Engineer: The target is an ADF-H domain-containing protein from Pentapetalae, possibly just one domain of it: MDVADQSRTTFHELQRKKTHRYVVFKIDEAKKEVVVEKTGNPAGRYDDFLASLPDNDCRYAVYDFDFVTSENCQKSKIFFVVW

The starting design is a 77-residue minibinder: GVQIVVLPNHIAIGFDADEEDEEEAEEEEREFRRQAPRVAEEARRQGNPLARLPGFLARLTAAYRRARRMLRLFRAR

The two are predicted to dock like this:
């Protein structure tokens, strides 16, 4: 299984440029690739992300969780979500 | 490190945003293997419906391995 160029680019936008709060992926079975289905606004919250997922179908996603350390440093953790 | 979160209808696995080499990946997997049984048992004790399914620890491990592989593919080139 491979990832589409768009998927890699979109992941880096989330991780490096912080332009997406989350990215939802699906599998293109014909190409056996992971492709982007949709993205979420950086101002969005986890509840908004959950509301965007299908009730009766599976998805993978990444969610950028931002936090501030006790030393006042901005950091993030990438959550890989298995729906 | 690795953070495992078991929610009522999904699993989320947190990874540090930095890139990893092979040695760091092996240490991360050892940390996951230490945490996963404890996290699964605590979730089961608290009534989490996913954690009560048969083979949940195996499903959690499969989710971790899928996540690690996909993140490596995203980070390649």
């Amino acid at each position: 299984m491979d990832v589409a160029d768009q998927s890699r680019t979109t992941f880096h936008e989330l991780q490096r440029k912080k332009t997406h709060r989350y990215v939802v992926f699906k599998i293109d079975e014909a190409k056996k690739e992971v492709v982007v289905e949709k993205t979420g606004n950086p101002a969005g919250r986890y509840d908004d992300f959950l509301a965007s997922l299908p009730d009766n179908d599976c998805r993978y996603a990444v969610y950028d969780f931002d936090f501030v350390t006790s030393e006042n440093c901005q950091k993030s953790k990438i959550f890989f979500v298995v729906w | 490190g690795v953070q495992i979160v078991v929610l009522p209808n999904h699993i989320a696995i947190g990874f540090d945003a930095d890139e990893e080499d092979e040695e760091e990946a092996e240490e991360e997997e050892r940390e996951f293997r230490r945490q996963a049984p404890r996290v699964a048992e605590e979730a089961r004790r608290q009534g989490n419906p996913l954690a009560r399914l048969p083979g949940f620890l195996a499903r959690l491990t499969a989710a971790y391995r899928r996540a690690r592989r996909m993140l490596r593919l995203f980070r390649a080139r």

Where does it sit?

Analyst: Its second strand pairs with the target's I78, F80 and V82 through backbone hydrogen bonds. Its second helix covers a hydrophobic patch that includes the target's V3, F11, F25, Y60 and F80. All structures and outcomes here are computed, with binding judged by a model rather than measured.

Engineer: What about I13Y+G14P? In the second strand, I13 pairs with the target's F80, and G14 grazes target residues K77 to F79.

Analyst: That mutant is predicted to bind far worse, with no reliable placement on the target. Proline lacks an amide hydrogen and distorts strands, so it may break the pairing, though the bulky tyrosine could contribute.

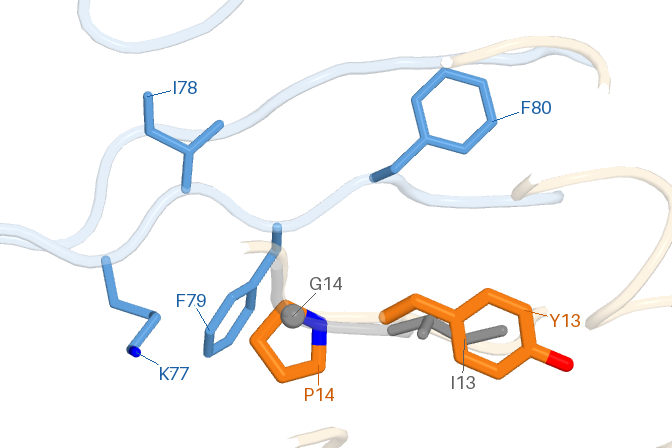
I13Y+G14P beside the target's K77, I78, F79 and F80, with old side chains gray, new ones orange and target residues blue. The close-ups each come from a single predicted structure, whose polar contacts are dashed; the text goes by what most predictions agree on, which may be fewer bonds.

Engineer: And L7G+A58E+F74L? Loop residue L7 brushes the target's Y46, and helical A58 has no consistent contact. F74, in the second helix, lies against the target's V3, S7, F11 and F25.

Analyst: It scores above the start and becomes the current lead. L74 keeps those partners but loses a backbone hydrogen bond to the target's H12, while G7 and E58 make no lasting contact. The binder's L71 now reaches the target's F80, and its R75 the target's F11. Leucine may let the helix settle better, but the three changes share the credit.

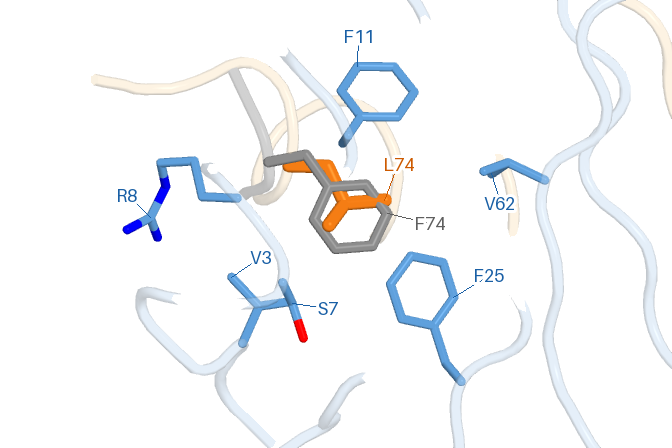
F74L among the target's V3, S7, R8, F11, F25 and V62.

Engineer: Next is G1E+I11Y. The backbone of G1 bonds to the target's K77, and strand residue I11 pairs with the target's V82.

Analyst: The pair is predicted to be harmful. Both backbone links survive, although the binder's A17 stops resting against the target's S76. Tyrosine may fit the strand less well than isoleucine, but the contacts explain little.

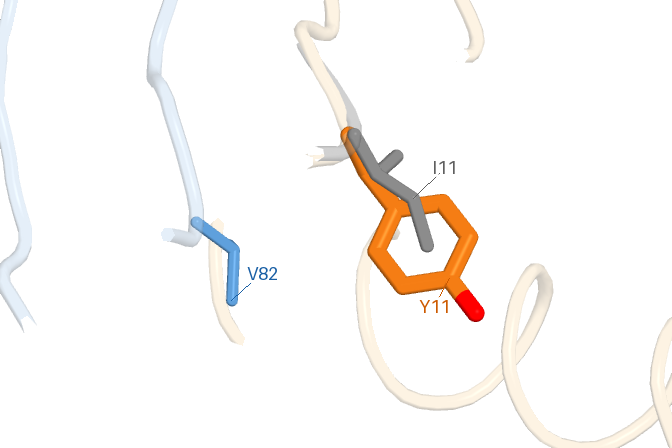
I11Y beside the target's V82.

Engineer: How about Q3E+R34E? Q3, in the first strand, lies against the target's K77 and F79. The binder's R34, in the first helix, has no regular partner.

Analyst: These are predicted to be harmless, and the current lead stays. E3 keeps both contacts and E34 makes none. Placing an acid beside the target's lysine brings no evident gain.

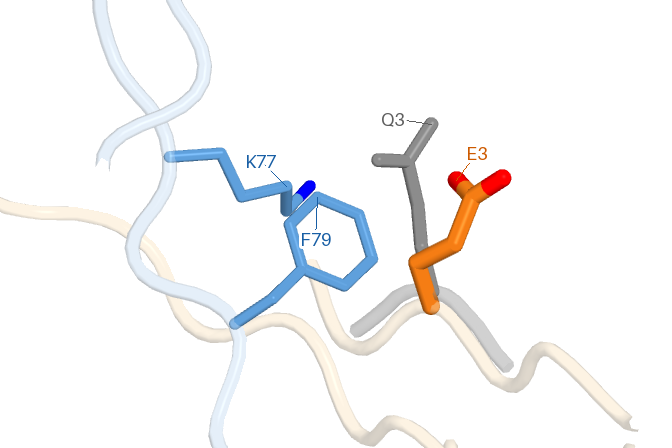
Q3E with the target's K77 and F79.

Engineer: Then G14I+D16Q+A67V. G14 skims the target's strand, D16 forms a salt bridge with the target's K77, and A67, in the second helix, touches the target's F80.

Analyst: Expect a much weaker binder. Neutral Q16 loses the salt bridge, I14 makes only glancing contact, and V67 meets the target's Y60 instead. The binder's G1, Q3 and N9 also lose contacts. Added bulk at two small positions may pry the surfaces apart, and the missing charge could matter too.

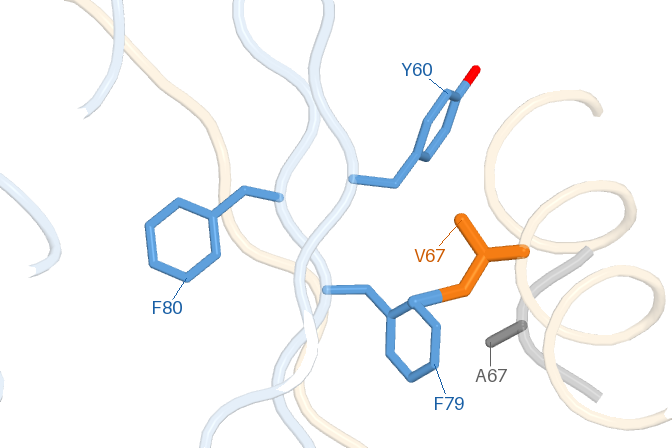
A67V near the target's Y60, F79 and F80.

Engineer: What of H10S+D16E? Loop residue H10 hydrogen-bonds to the target's Y46 and nestles against its L50, V81 and W83. D16 supplies that salt bridge.

Analyst: This is predicted to be tolerated, without displacing the current lead. Of those four partners S10 keeps only W83, while E16 preserves the salt bridge. Histidine's wider contacts therefore seem dispensable, unless glutamate compensates.

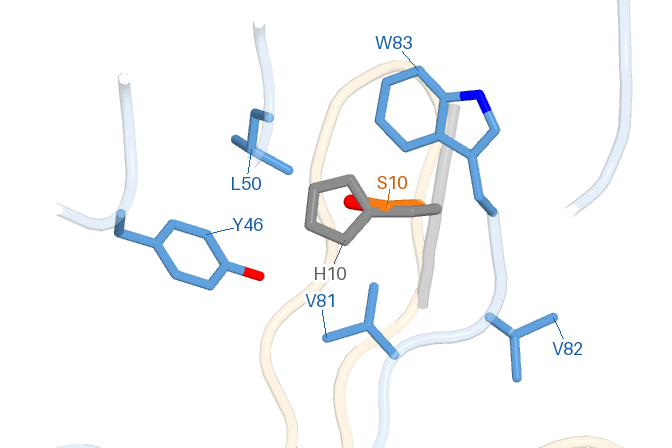
H10S with the target's Y46, L50, V81, V82 and W83.

Engineer: Now I11M+A12Y+R75I. I11 pairs with the target's V82, A12 lightly touches its Y46 and F79 to V81, and R75 leans on its F11.

Analyst: The mutant scores far below the current lead. The binder shifts, and M11 loses the pairing. Y12 gains a hydrogen bond to the target's Y46 and I75 stays on the target's F11, but G1, Q3 and N9 lose contacts. A large ring at position 12 plausibly crowds the paired strands.

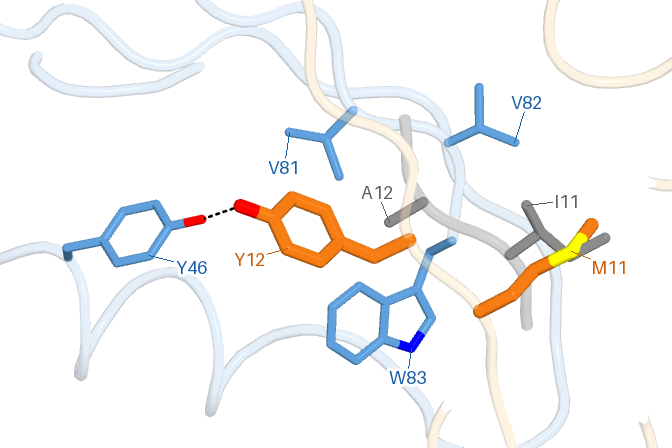
A12Y and I11M near the target's Y46, V81, V82 and W83, with the old binder overlaid on the new pose.

Engineer: And R66T+R77Q? R66, in the second helix, lies against the target's Y60 and hydrogen-bonds to it. The binder's terminal R77 grazes the target's R8.

Analyst: Together they are predicted to be advantageous, and this becomes the current lead. T66 still touches the target's Y60, without the hydrogen bond, and Q77 still grazes its R8. A compact residue may suit the aromatic patch, or removing positive charge near the target's arginine may ease repulsion.

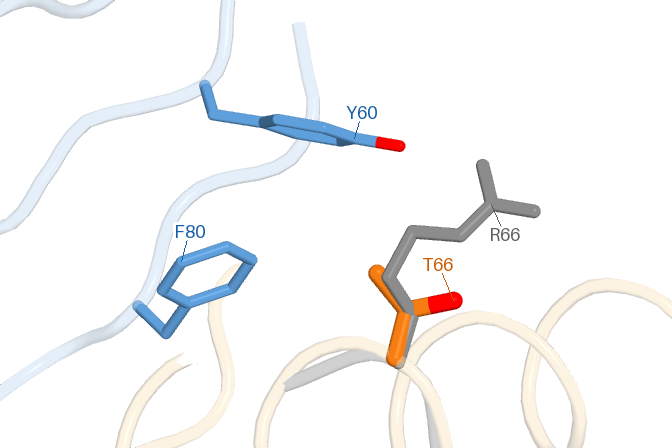
R66T beside the target's Y60 and F80.

Engineer: What happens with H10G+G14A+R75L? H10 sits among the target's Y46, L50, V81 and W83, G14 skims its strand, and R75 touches its F11.

Analyst: The combination is predicted to be very damaging. G10 only brushes the target's W83, though L75 keeps its partner. The strand slips, so the binder's I13 pairs with the target's V82 instead of F80. Even a methyl group at position 14 may be too much, or glycine may loosen the loop.

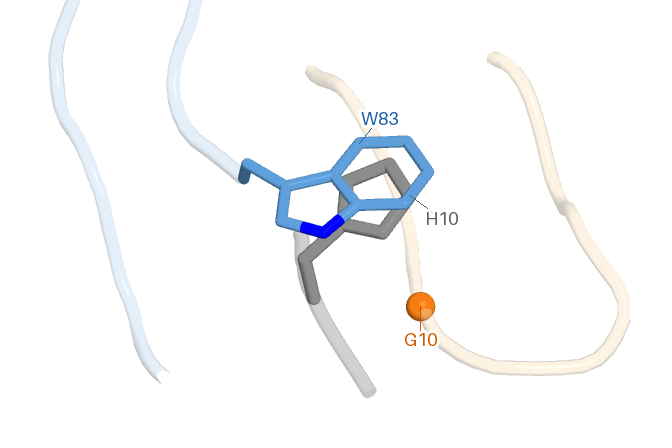
H10G near the target's W83, with the old binder overlaid on the new pose.

Engineer: How does E28A+L53G fare? E28 is in the first helix and L53 in a loop, neither in sustained contact with the target.

Analyst: It is expected to be a stronger binder and takes over as the current lead. Neither new residue engages the target, so contacts don't explain the gain. An effect on the binder's own fold is possible.

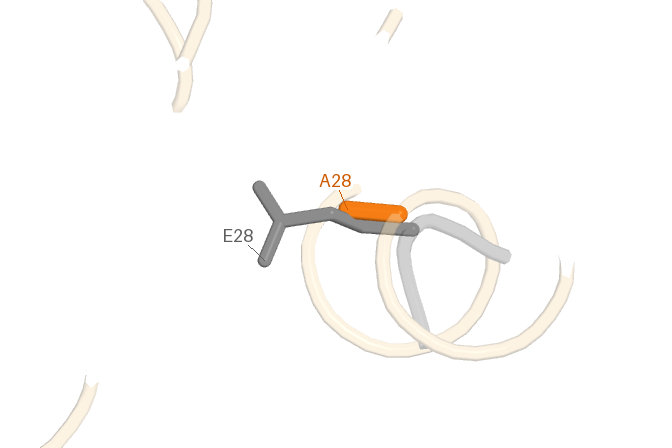
E28A, with no target residue close enough to be drawn.

Engineer: Next, L74V+A76V. L74 contacts the target's V3, S7, F11 and F25, and the backbone of A76, just past the helix, bonds to the target's R8.

Analyst: Binding is predicted to be far worse. V74 keeps only F11 of those partners and moves toward the target's H12 and Q15, while V76 loses its bond. Valine is probably too short to fill the pocket as leucine or phenylalanine does, and its branching also suits a helix poorly.

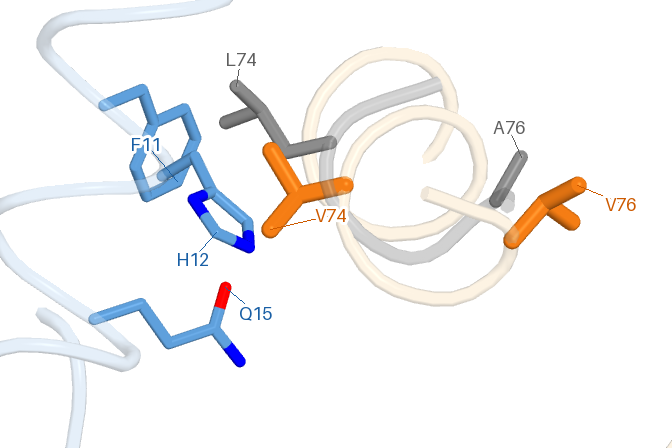
L74V and A76V near the target's F11, H12 and Q15, with the old binder overlaid on the new pose.

Engineer: And H10Y+A67M? H10 has its hydrogen bond and hydrophobic neighbors around the target's Y46, and A67 touches the target's F80.

Analyst: This one scores below the current lead. Both new residues keep the old partners, but the binder's A12 loses the target's V81, and its R75 loses the target's F11. The larger side chains may nudge their neighbors out of place.

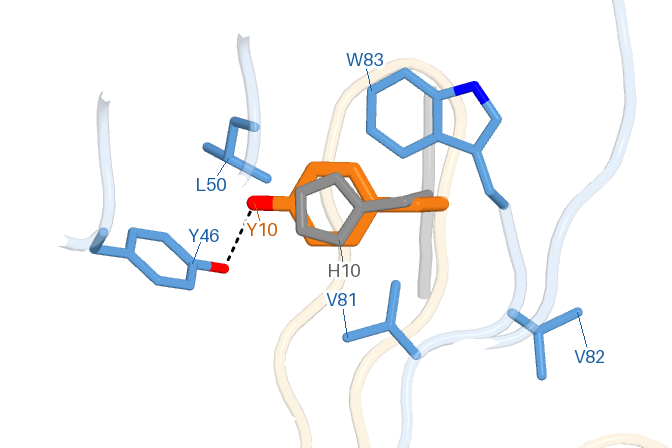
H10Y with the target's Y46, L50, V81, V82 and W83.

Engineer: What about Q3R+I13E? Q3 rests against the target's K77 and F79, and I13 pairs with the target's F80.

Analyst: They are predicted to be strongly harmful. E13 keeps the pairing, but R3 hardly reaches its partners, and the binder's G1 loses its bond to the target's K77. That lysine may repel arginine, and glutamate may disturb a strand position that needs a hydrophobic residue.

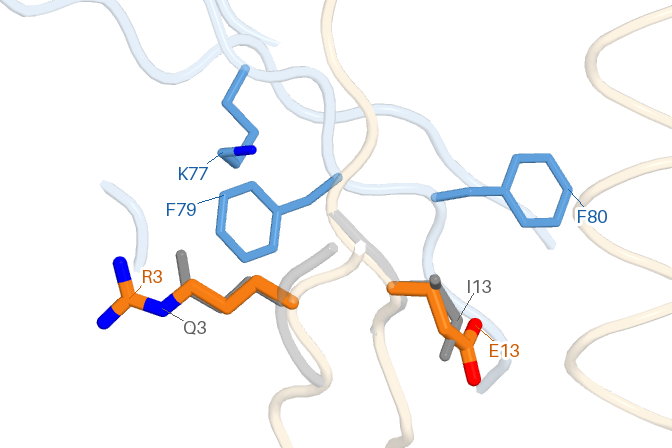
I13E and Q3R with the target's K77, F79 and F80.

Engineer: Then H10L+A67I. Again, H10 bonds to the target's Y46 beside its L50, V81 and W83, and A67 meets its F80.

Analyst: A much weaker binder is expected. L10 retains only the target's V81 and W83. I67 adds the target's V82, but the binder's T66 loses the target's F80. Since serine at position 10 also gives up the hydrogen bond and is predicted to be tolerated, crowding at 67 seems the likelier cause.

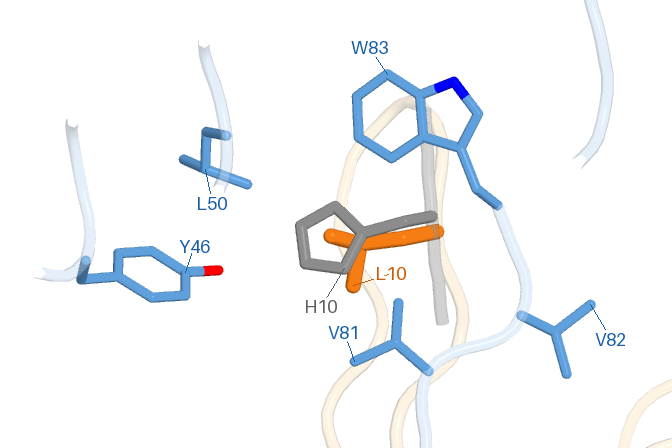
H10L with the target's Y46, L50, V81, V82 and W83.

Engineer: How about T66V+L71I, both in the second helix? T66 touches the target's Y60 and F80, and L71 its F11.

Analyst: It scores about level with the current lead, which stays. V66 keeps both partners, and I71 adds the target's F80 to F11. These swaps roughly preserve size, which suggests threonine's hydroxyl matters little.

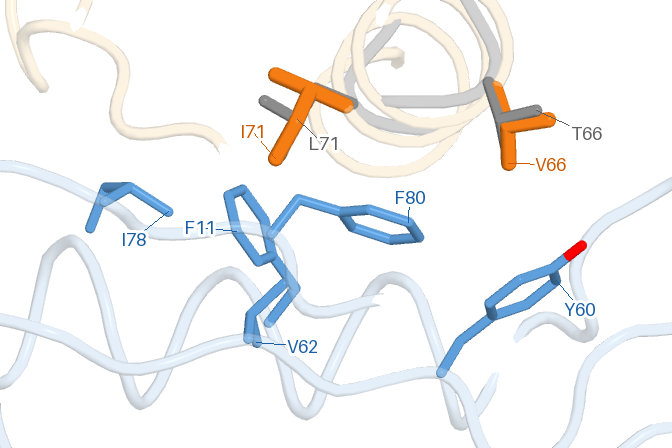
L71I and T66V among the target's F11, Y60, V62, I78 and F80.

Engineer: And N9F+I13M? Loop residue N9 lies against the target's W83, and I13 pairs with its F80.

Analyst: The mutant is predicted to bind much worse. The strand slides by two residues: M13 pairs with the target's V82, and the binder's F15 with the target's F80. F9 moves to the target's D55, and H10 loses its hydrogen bond. Isoleucine's branched, strand-favoring shape may help hold the register, though phenylalanine could also drive the slip.

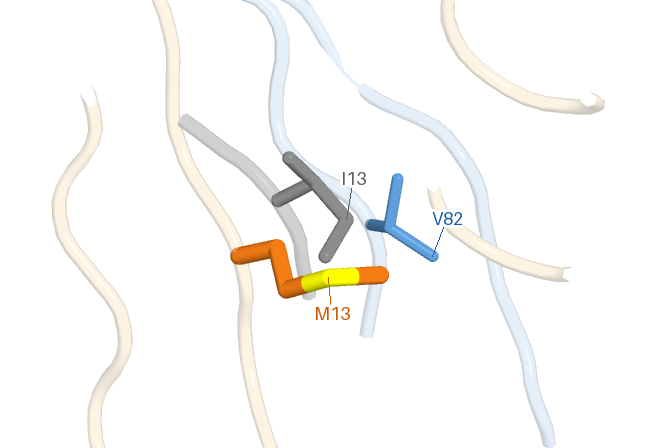
I13M beside the target's V82, with the old binder overlaid on the new pose.

Engineer: Which design comes out best overall?

Analyst: The one carrying L7G+E28A+L53G+A58E+R66T+F74L+R77Q. It is predicted to bind far better than the start, with a confidently modelled interface: GVQIVVGPNHIAIGFDADEEDEEEAEEAEREFRRQAPRVAEEARRQGNPLARGPGFLERLTAAYRTARRMLRLLRAQ

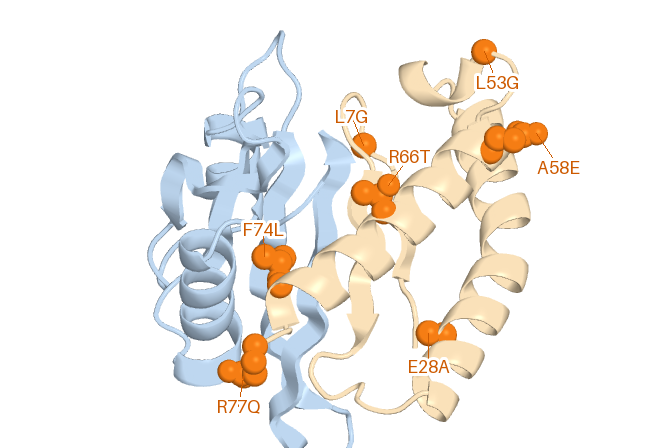
The whole final complex, with the target pale blue, the binder pale orange and side chains that differ from the start as orange spheres.

Engineer: So what does this target want from a binder?

Analyst: The predictions favor a strand held in register, with binder residues 11, 13 and 15 pairing with the target's V82, F80 and I78. They favor isoleucine at 11 and 13, alanine at 12, glycine at 14, and an acid at 16 for the target's K77. Position 10 accepts histidine or serine.

Along the helix, they favor leucine at 74 for the target's V3, F11 and F25, threonine or valine at 66, alanine at 67, and leucine or isoleucine at 71. M70 covers the target's V34 and F80, and the binder's backbone at 73 and 76 holds the target's R8.

Because the changes come in groups, individual roles remain inferences. Still, the predictions argue against added bulk at 12, 14 or 67, replacing I13, arginine at 3, and valine at 74 and 76.